The binder, an antibody Fv, covers a helical surface on a histidine kinase from Aliidiomarina, where leucines, tyrosines and a methionine lie among polar and charged side chains.

Target sequence, possibly a single domain: MNSRNNQAIDWDLINQYRTLLGHDGLNDSIAMLQRVMPDYVVELKAAVVARDERTTRSQAHKIKGSCRSLGLMRVGEVMAWLEKEQWQWQEVDETVAAWPAQFEQDSALLTQG

Starting binder: VH: EVQLQESGPSLVKPSQTLSLTCSVTGDFIEFIVWSWIRKFPGNKLEYMGYISFSGRKKYHPSLKSRISITRDTSKNQYYLQLNSVTTEDTATYYCARLFFTYWGQGTSVTVSS VL: DIVLTQSPATLSVTPGDSVSLSCRASQSVSNIFHWYQQKSHESPRLLIKYISILDSGIPSRFSGSGSGTDFTLSINSVETEDFGMYFCQQLSPGTATFGGGTKLEIK

All structures and binding effects here come from computation, and none is an experimental finding. Numbering is sequential along each chain. Binder residues are labelled heavy-chain or light-chain, and each variant is built on the running best, initially the starting binder.

Light-chain P93, in CDR-L3, only grazes target T19 and L20. Is the P93R variant a stronger predicted binder than the running best? No, weaker, so it is dropped. The arginine merely brushes T19, and neighbouring light-chain G94 loses its backbone hydrogen bond to target L20. The proline may help hold the loop in shape.

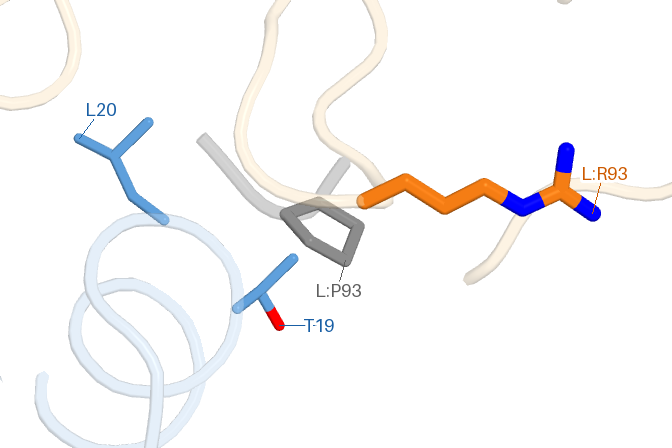
Light-chain P93R beside target T19 and L20, with the old side chain gray, the new one orange and target residues blue. Throughout, dashed lines are the polar contacts of just the one model drawn; some don't hold up in repeat predictions, and the text doesn't count them.

Heavy-chain S54, in CDR-H2, rests against target D28. Is the S54T variant predicted to bind more strongly? Yes, it appears to, and it becomes the running best. Threonine keeps D28 and also reaches target M32, although heavy-chain V33 slips off target Y17 and L21. The added methyl group probably helps by covering part of the nonpolar methionine.

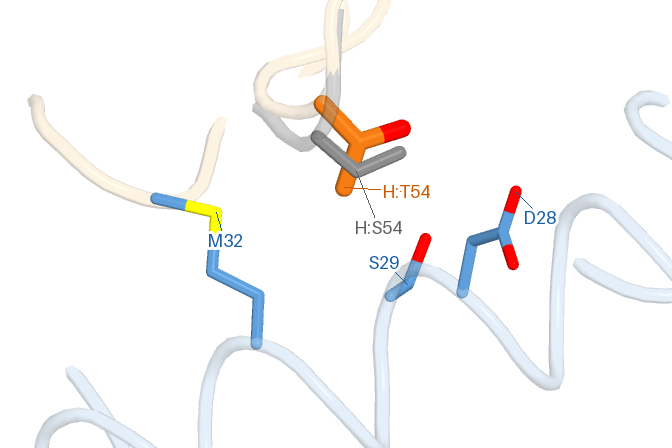
Heavy-chain S54T with target D28, S29 and M32.

Heavy-chain D27 touches target H61, heavy-chain F53 lies against target S29, M32 and L70, and light-chain Y50 touches target D12 and hydrogen-bonds to Q16. Do heavy-chain D27S and F53I with light-chain Y50E damage predicted binding? They do, severely, and are discarded. Serine leaves H61, isoleucine misses M32, and glutamate gives up the Q16 bond while placing negative charge beside D12. Repulsion is a plausible cause, though the edits share the blame.

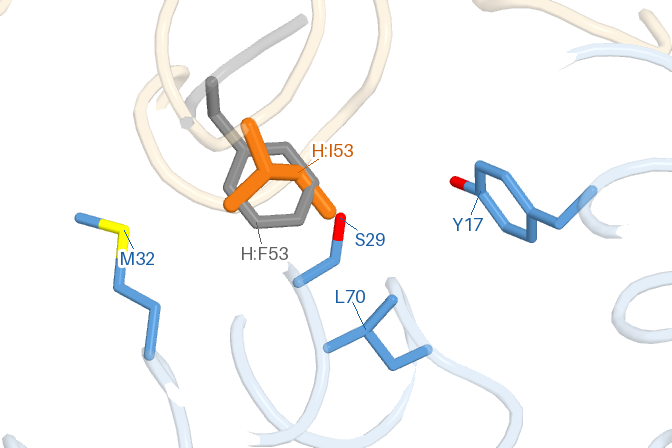
Heavy-chain F53I with target Y17, S29, M32 and L70.

In CDR-H1, heavy-chain F28 covers target G65 and S66, and heavy-chain F31 nestles among target M32, L33, V36, Y40 and S66. Heavy-chain F100 skims target Q16. Is the variant with heavy-chain F28W, F31R and F100I a stronger predicted binder? No, far weaker. Tryptophan shifts to target Y40 and K62, and isoleucine makes no lasting contact. Arginine hydrogen-bonds to Y40 and S66 but abandons M32, L33 and V36, suggesting that polar bonds compensate poorly for this nonpolar packing.

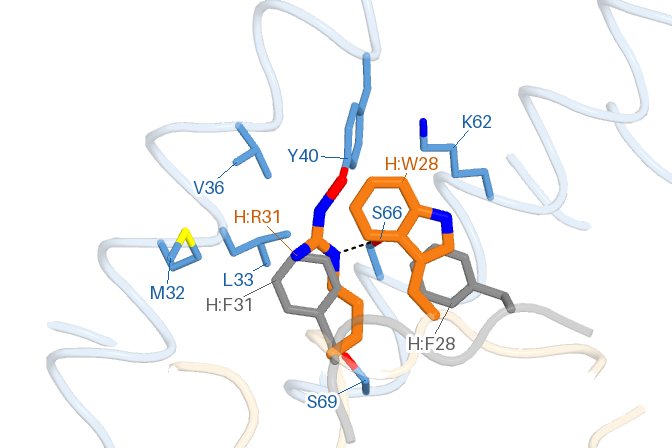
Heavy-chain F31R and F28W with target M32, L33, V36, Y40, K62, S66 and S69.

Heavy-chain R56 lies along target D24 and G25 and forms a salt bridge with D28. Heavy-chain F28 covers target G65 and S66, while light-chain S92 hardly reaches target T19 and L20. Are heavy-chain F28K and R56Y with light-chain S92R predicted to strengthen binding? No, it appears much weaker. The variant cannot be placed reliably on the target, so its contacts are unknown. Tyrosine cannot form the salt bridge, which may be part of the cost.

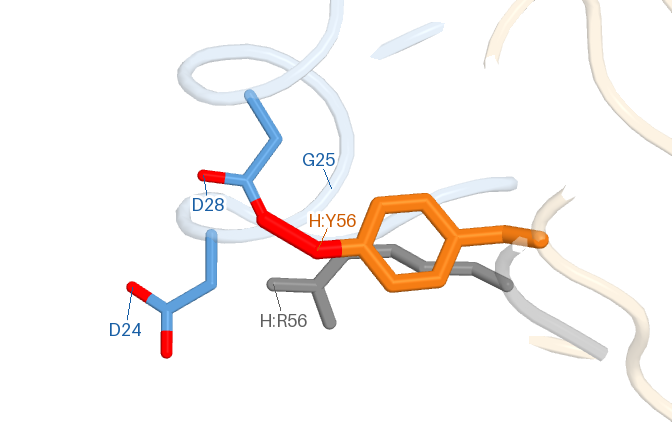
Heavy-chain R56Y with target D24, G25 and D28.

Light-chain I32 touches target N15 and Q16, light-chain Y50 meets target D12 and hydrogen-bonds to Q16, and heavy-chain D27 touches target H61. Do heavy-chain D27Y and light-chain I32H and Y50F harm predicted binding? They do, and by a wide margin. Both light-chain replacements keep their packing partners, but phenylalanine lacks the hydroxyl that bonds to Q16, and the new tyrosine finds no steady partner. Either loss could matter, though these modest changes do not fully explain so large a drop.

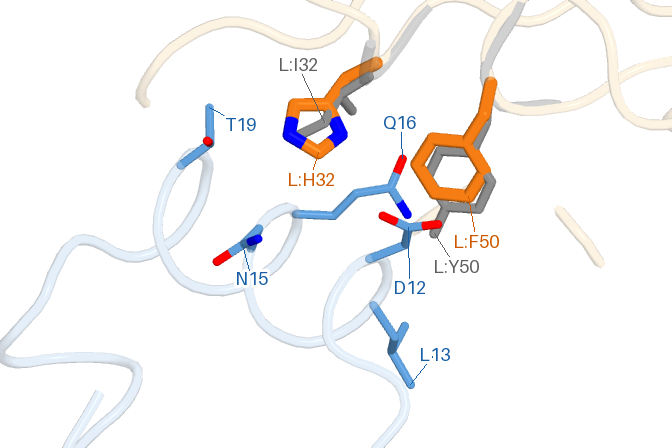
Light-chain I32H and Y50F with target D12, L13, N15, Q16 and T19.

Heavy-chain F31, F53 and T54 all touch target M32, along with target Y40, L70 and D28 respectively. Is the variant with heavy-chain F31Y, F53L and T54K a stronger predicted binder? No, much weaker. Tyrosine hydrogen-bonds to Y40 but leaves the rest of the nonpolar patch, leucine loses L70, and lysine brings positive charge near target R35. Poorer packing and repulsion probably combine.

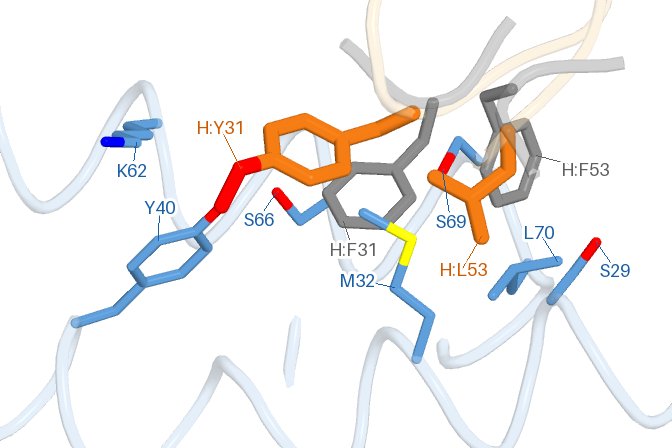
Heavy-chain F31Y and F53L with target S29, M32, Y40, K62, S66, S69 and L70.

Light-chain L91 lies against target Q16, T19 and L20. Light-chain P93 grazes the last two, and light-chain G94 bonds to the L20 backbone. Is the variant with light-chain L91Q, P93A and G94F predicted to bind more strongly? No, it appears to bind more weakly. Glutamine hydrogen-bonds to Q16 but gives up the leucine's packing, alanine just brushes T19, and phenylalanine trades the backbone bond for contact with L20. Lost packing or a reshaped loop could be responsible.

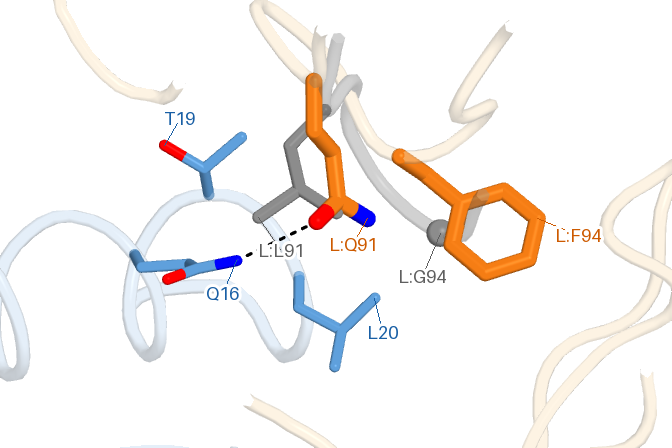
Light-chain L91Q and G94F with target Q16, T19 and L20.

Heavy-chain F53 reaches target S29, M32 and L70, heavy-chain R56 pairs with target D28, and light-chain L91 spans target Q16, T19 and L20. Do heavy-chain F53I and R56Y with light-chain L91F damage predicted binding? They do; it suffers badly. Isoleucine falls short of L70, tyrosine holds no steady contact, and phenylalanine retains only L20. The salt bridge again looks valuable, but its loss is not tested alone.

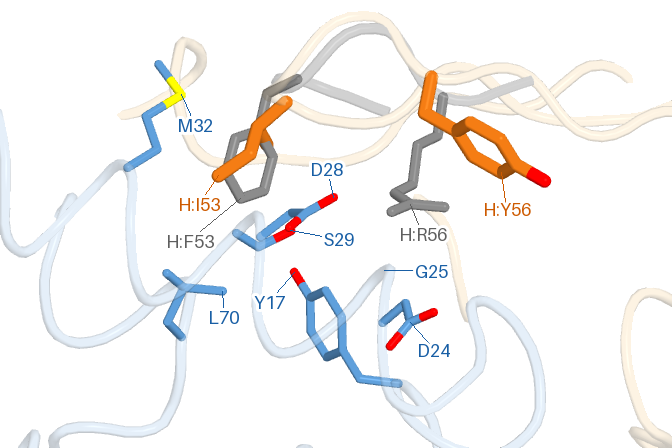
Heavy-chain F53I and R56Y with target Y17, D24, G25, D28, S29, M32 and L70.

Heavy-chain Y50 covers target L20 and L21 and hydrogen-bonds to the L20 backbone. Heavy-chain F99, in CDR-H3, lies on target L13, Q16, Y17 and L20, while light-chain S92 skims T19 and L20. Is the variant with heavy-chain Y50R and F99R and light-chain S92M a stronger predicted binder? No, far weaker, and no dependable bound arrangement emerges. Burying charged arginines against this leucine-rich stretch would likely be costly.

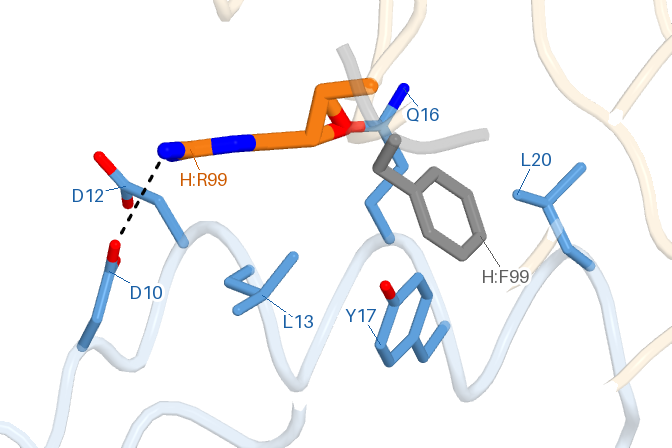
Heavy-chain F99R with target D10, D12, L13, Q16, Y17 and L20.

Heavy-chain F28 sits on target G65 and S66, heavy-chain I32 has no steady partner, and light-chain I32 touches target N15 and Q16. Are heavy-chain F28Y and I32W with light-chain I32L predicted to strengthen binding? Yes, it appears stronger, and all three enter the running best. Tyrosine moves to target K62, tryptophan reaches R68 and S69, and leucine meets Q16 and T19. Heavy-chain V33 regains target Y17 and L21, while heavy-chain F31 leaves L33 and V36. The broad tryptophan ring may help by covering extra surface, but its share is not isolated.

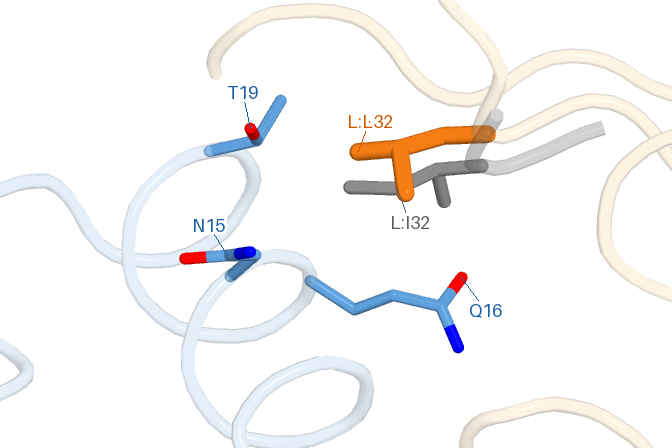
Light-chain I32L with target N15, Q16 and T19.

Heavy-chain F53 now touches target Y17, S29, S69 and L70, heavy-chain L98 touches target L20, and light-chain G94 bonds to the backbone of T19 and L20. Do heavy-chain F53M and L98F with light-chain G94Q harm predicted binding? They don't; it holds steady, and the running best stays. Methionine exchanges S69 for M32, phenylalanine stays on L20, and glutamine loses the backbone bonds. Gains and losses may cancel, or each may be small.

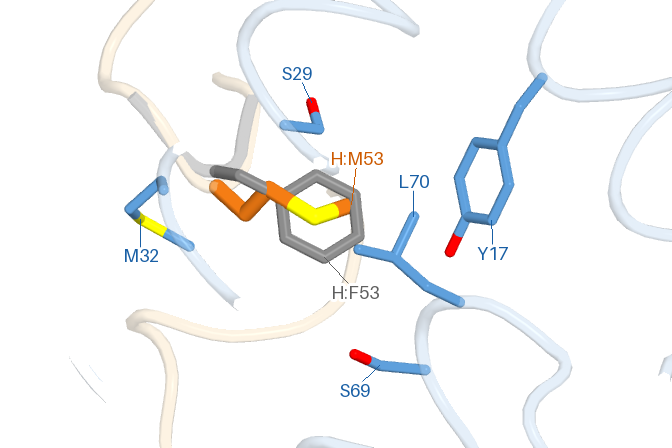
Heavy-chain F53M with target Y17, S29, M32, S69 and L70.

Heavy-chain F100 has no lasting contact with the target. Is the F100L variant a stronger predicted binder? No, about equivalent, so it is not kept. Leucine also stays clear, which probably explains the tolerance. Heavy-chain Y50 recovers its bond to the target L20 backbone without evident benefit.

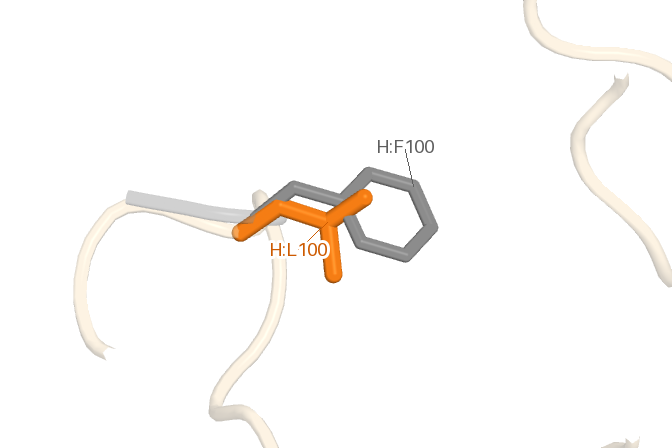
Heavy-chain F100L, with no target residue near enough to draw.

Heavy-chain Y50 covers target L20 and L21, light-chain P93 grazes target T19, and light-chain G94 bonds to the T19 and L20 backbone. Are heavy-chain Y50K and light-chain P93A and G94E predicted to strengthen binding? No, it appears weaker. Lysine touches L20 and bonds to its backbone but misses L21, alanine still skims T19, and glutamate loses the backbone bonds. The leucine pair may prefer a ring to a charged chain, though the loop edits could also contribute.

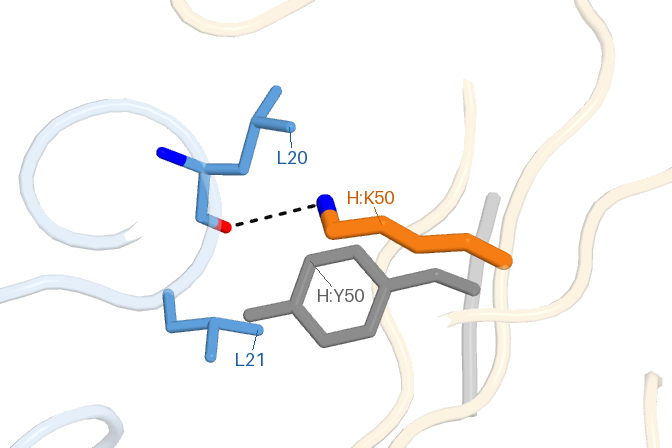
Heavy-chain Y50K with target L20 and L21.

Heavy-chain F53 rests on target Y17, S29, S69 and L70. Does F53M alone damage predicted binding? It doesn't; binding is stable, and the running best is unchanged. Methionine keeps S29 and L70 and picks up M32 in place of Y17 and S69. A long, flexible nonpolar chain apparently serves as well as the ring.

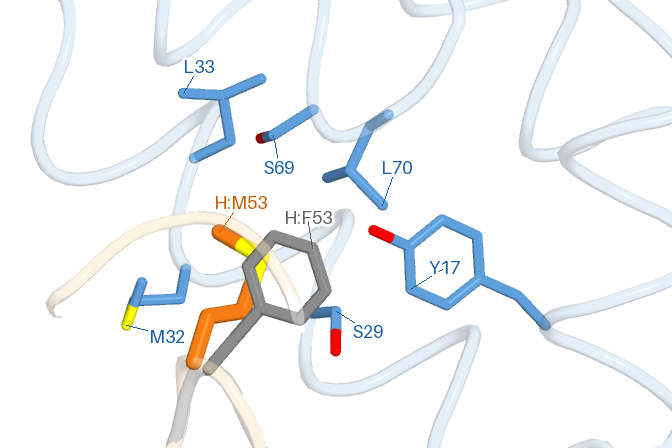
Heavy-chain F53M with target Y17, S29, M32, L33, S69 and L70.

Heavy-chain Y28 leans on target K62. Is the Y28S variant a stronger predicted binder? No, roughly equivalent, and the tyrosine stays. Serine makes no steady contact, so the K62 packing seems to add little. The earlier gain therefore more likely came from heavy-chain I32W, light-chain I32L or both.

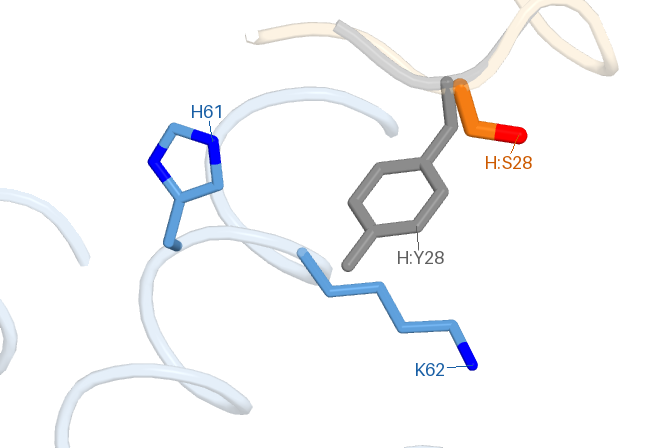
Heavy-chain Y28S with target H61 and K62.

Heavy-chain F53 touches target Y17, S29, S69 and L70, heavy-chain L98 touches L20, and heavy-chain F99 spans L13, Q16, Y17 and L20. Is the variant with heavy-chain F53M, L98F and F99P predicted to bind more strongly? Yes, it appears to, and it becomes the running best. Methionine meets Y17, S29, M32 and L70. Proline keeps only L13, while the new phenylalanine takes over Q16, Y17 and L20. Proline may stiffen CDR-H3 and make room for that ring, but it is never tested alone.

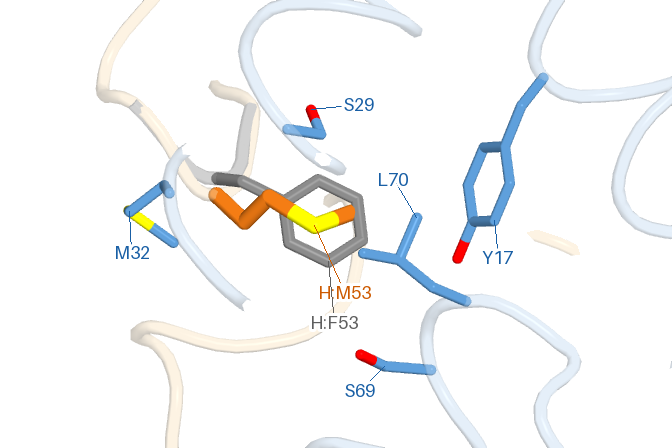
Heavy-chain F53M with target Y17, S29, M32, S69 and L70.

This last variant is the best overall, predicted to bind far more strongly than the start and with a confidently modelled interface. It carries heavy-chain F28Y, I32W, F53M, S54T, L98F and F99P, plus light-chain I32L.

Final binder: VH: EVQLQESGPSLVKPSQTLSLTCSVTGDYIEFWVWSWIRKFPGNKLEYMGYISMTGRKKYHPSLKSRISITRDTSKNQYYLQLNSVTTEDTATYYCARFPFTYWGQGTSVTVSS VL: DIVLTQSPATLSVTPGDSVSLSCRASQSVSNLFHWYQQKSHESPRLLIKYISILDSGIPSRFSGSGSGTDFTLSINSVETEDFGMYFCQQLSPGTATFGGGTKLEIK

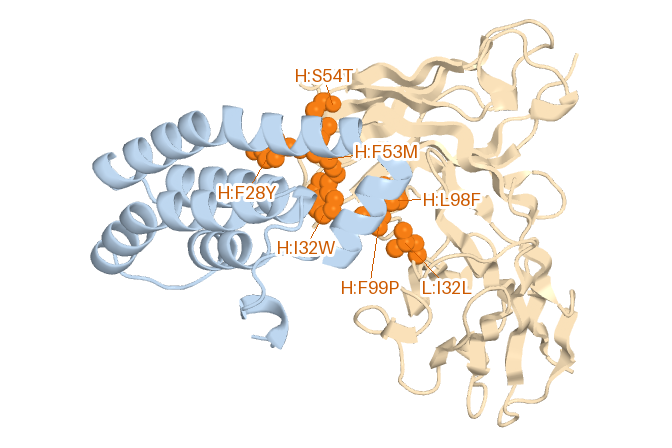
The whole final complex, with the target pale blue, the binder pale orange and side chains that differ from the start as orange spheres.

For this target, the predictions favor nonpolar cover over L13, Y17, L20 and L21, supplied by heavy-chain V33, Y50, F98 and P99 and light-chain L91. Around target M32 and L70, they favor phenylalanine or methionine at heavy-chain 53 and threonine at 54. Heavy-chain F31 beside target Y40 and W32 against R68 and S69 extend the cover. The favored designs also keep polar partners: heavy-chain R56 for target D28, and light-chain H34 and Y50 for target Q16. Heavy-chain 28 and 100 tolerate some change.

The predictions disfavor replacing light-chain P93 with arginine. With less certainty, since these edits came in groups, they also disfavor charged side chains on the nonpolar patches, an acid near target D12, a base near target R35, and loss of the D28 salt bridge.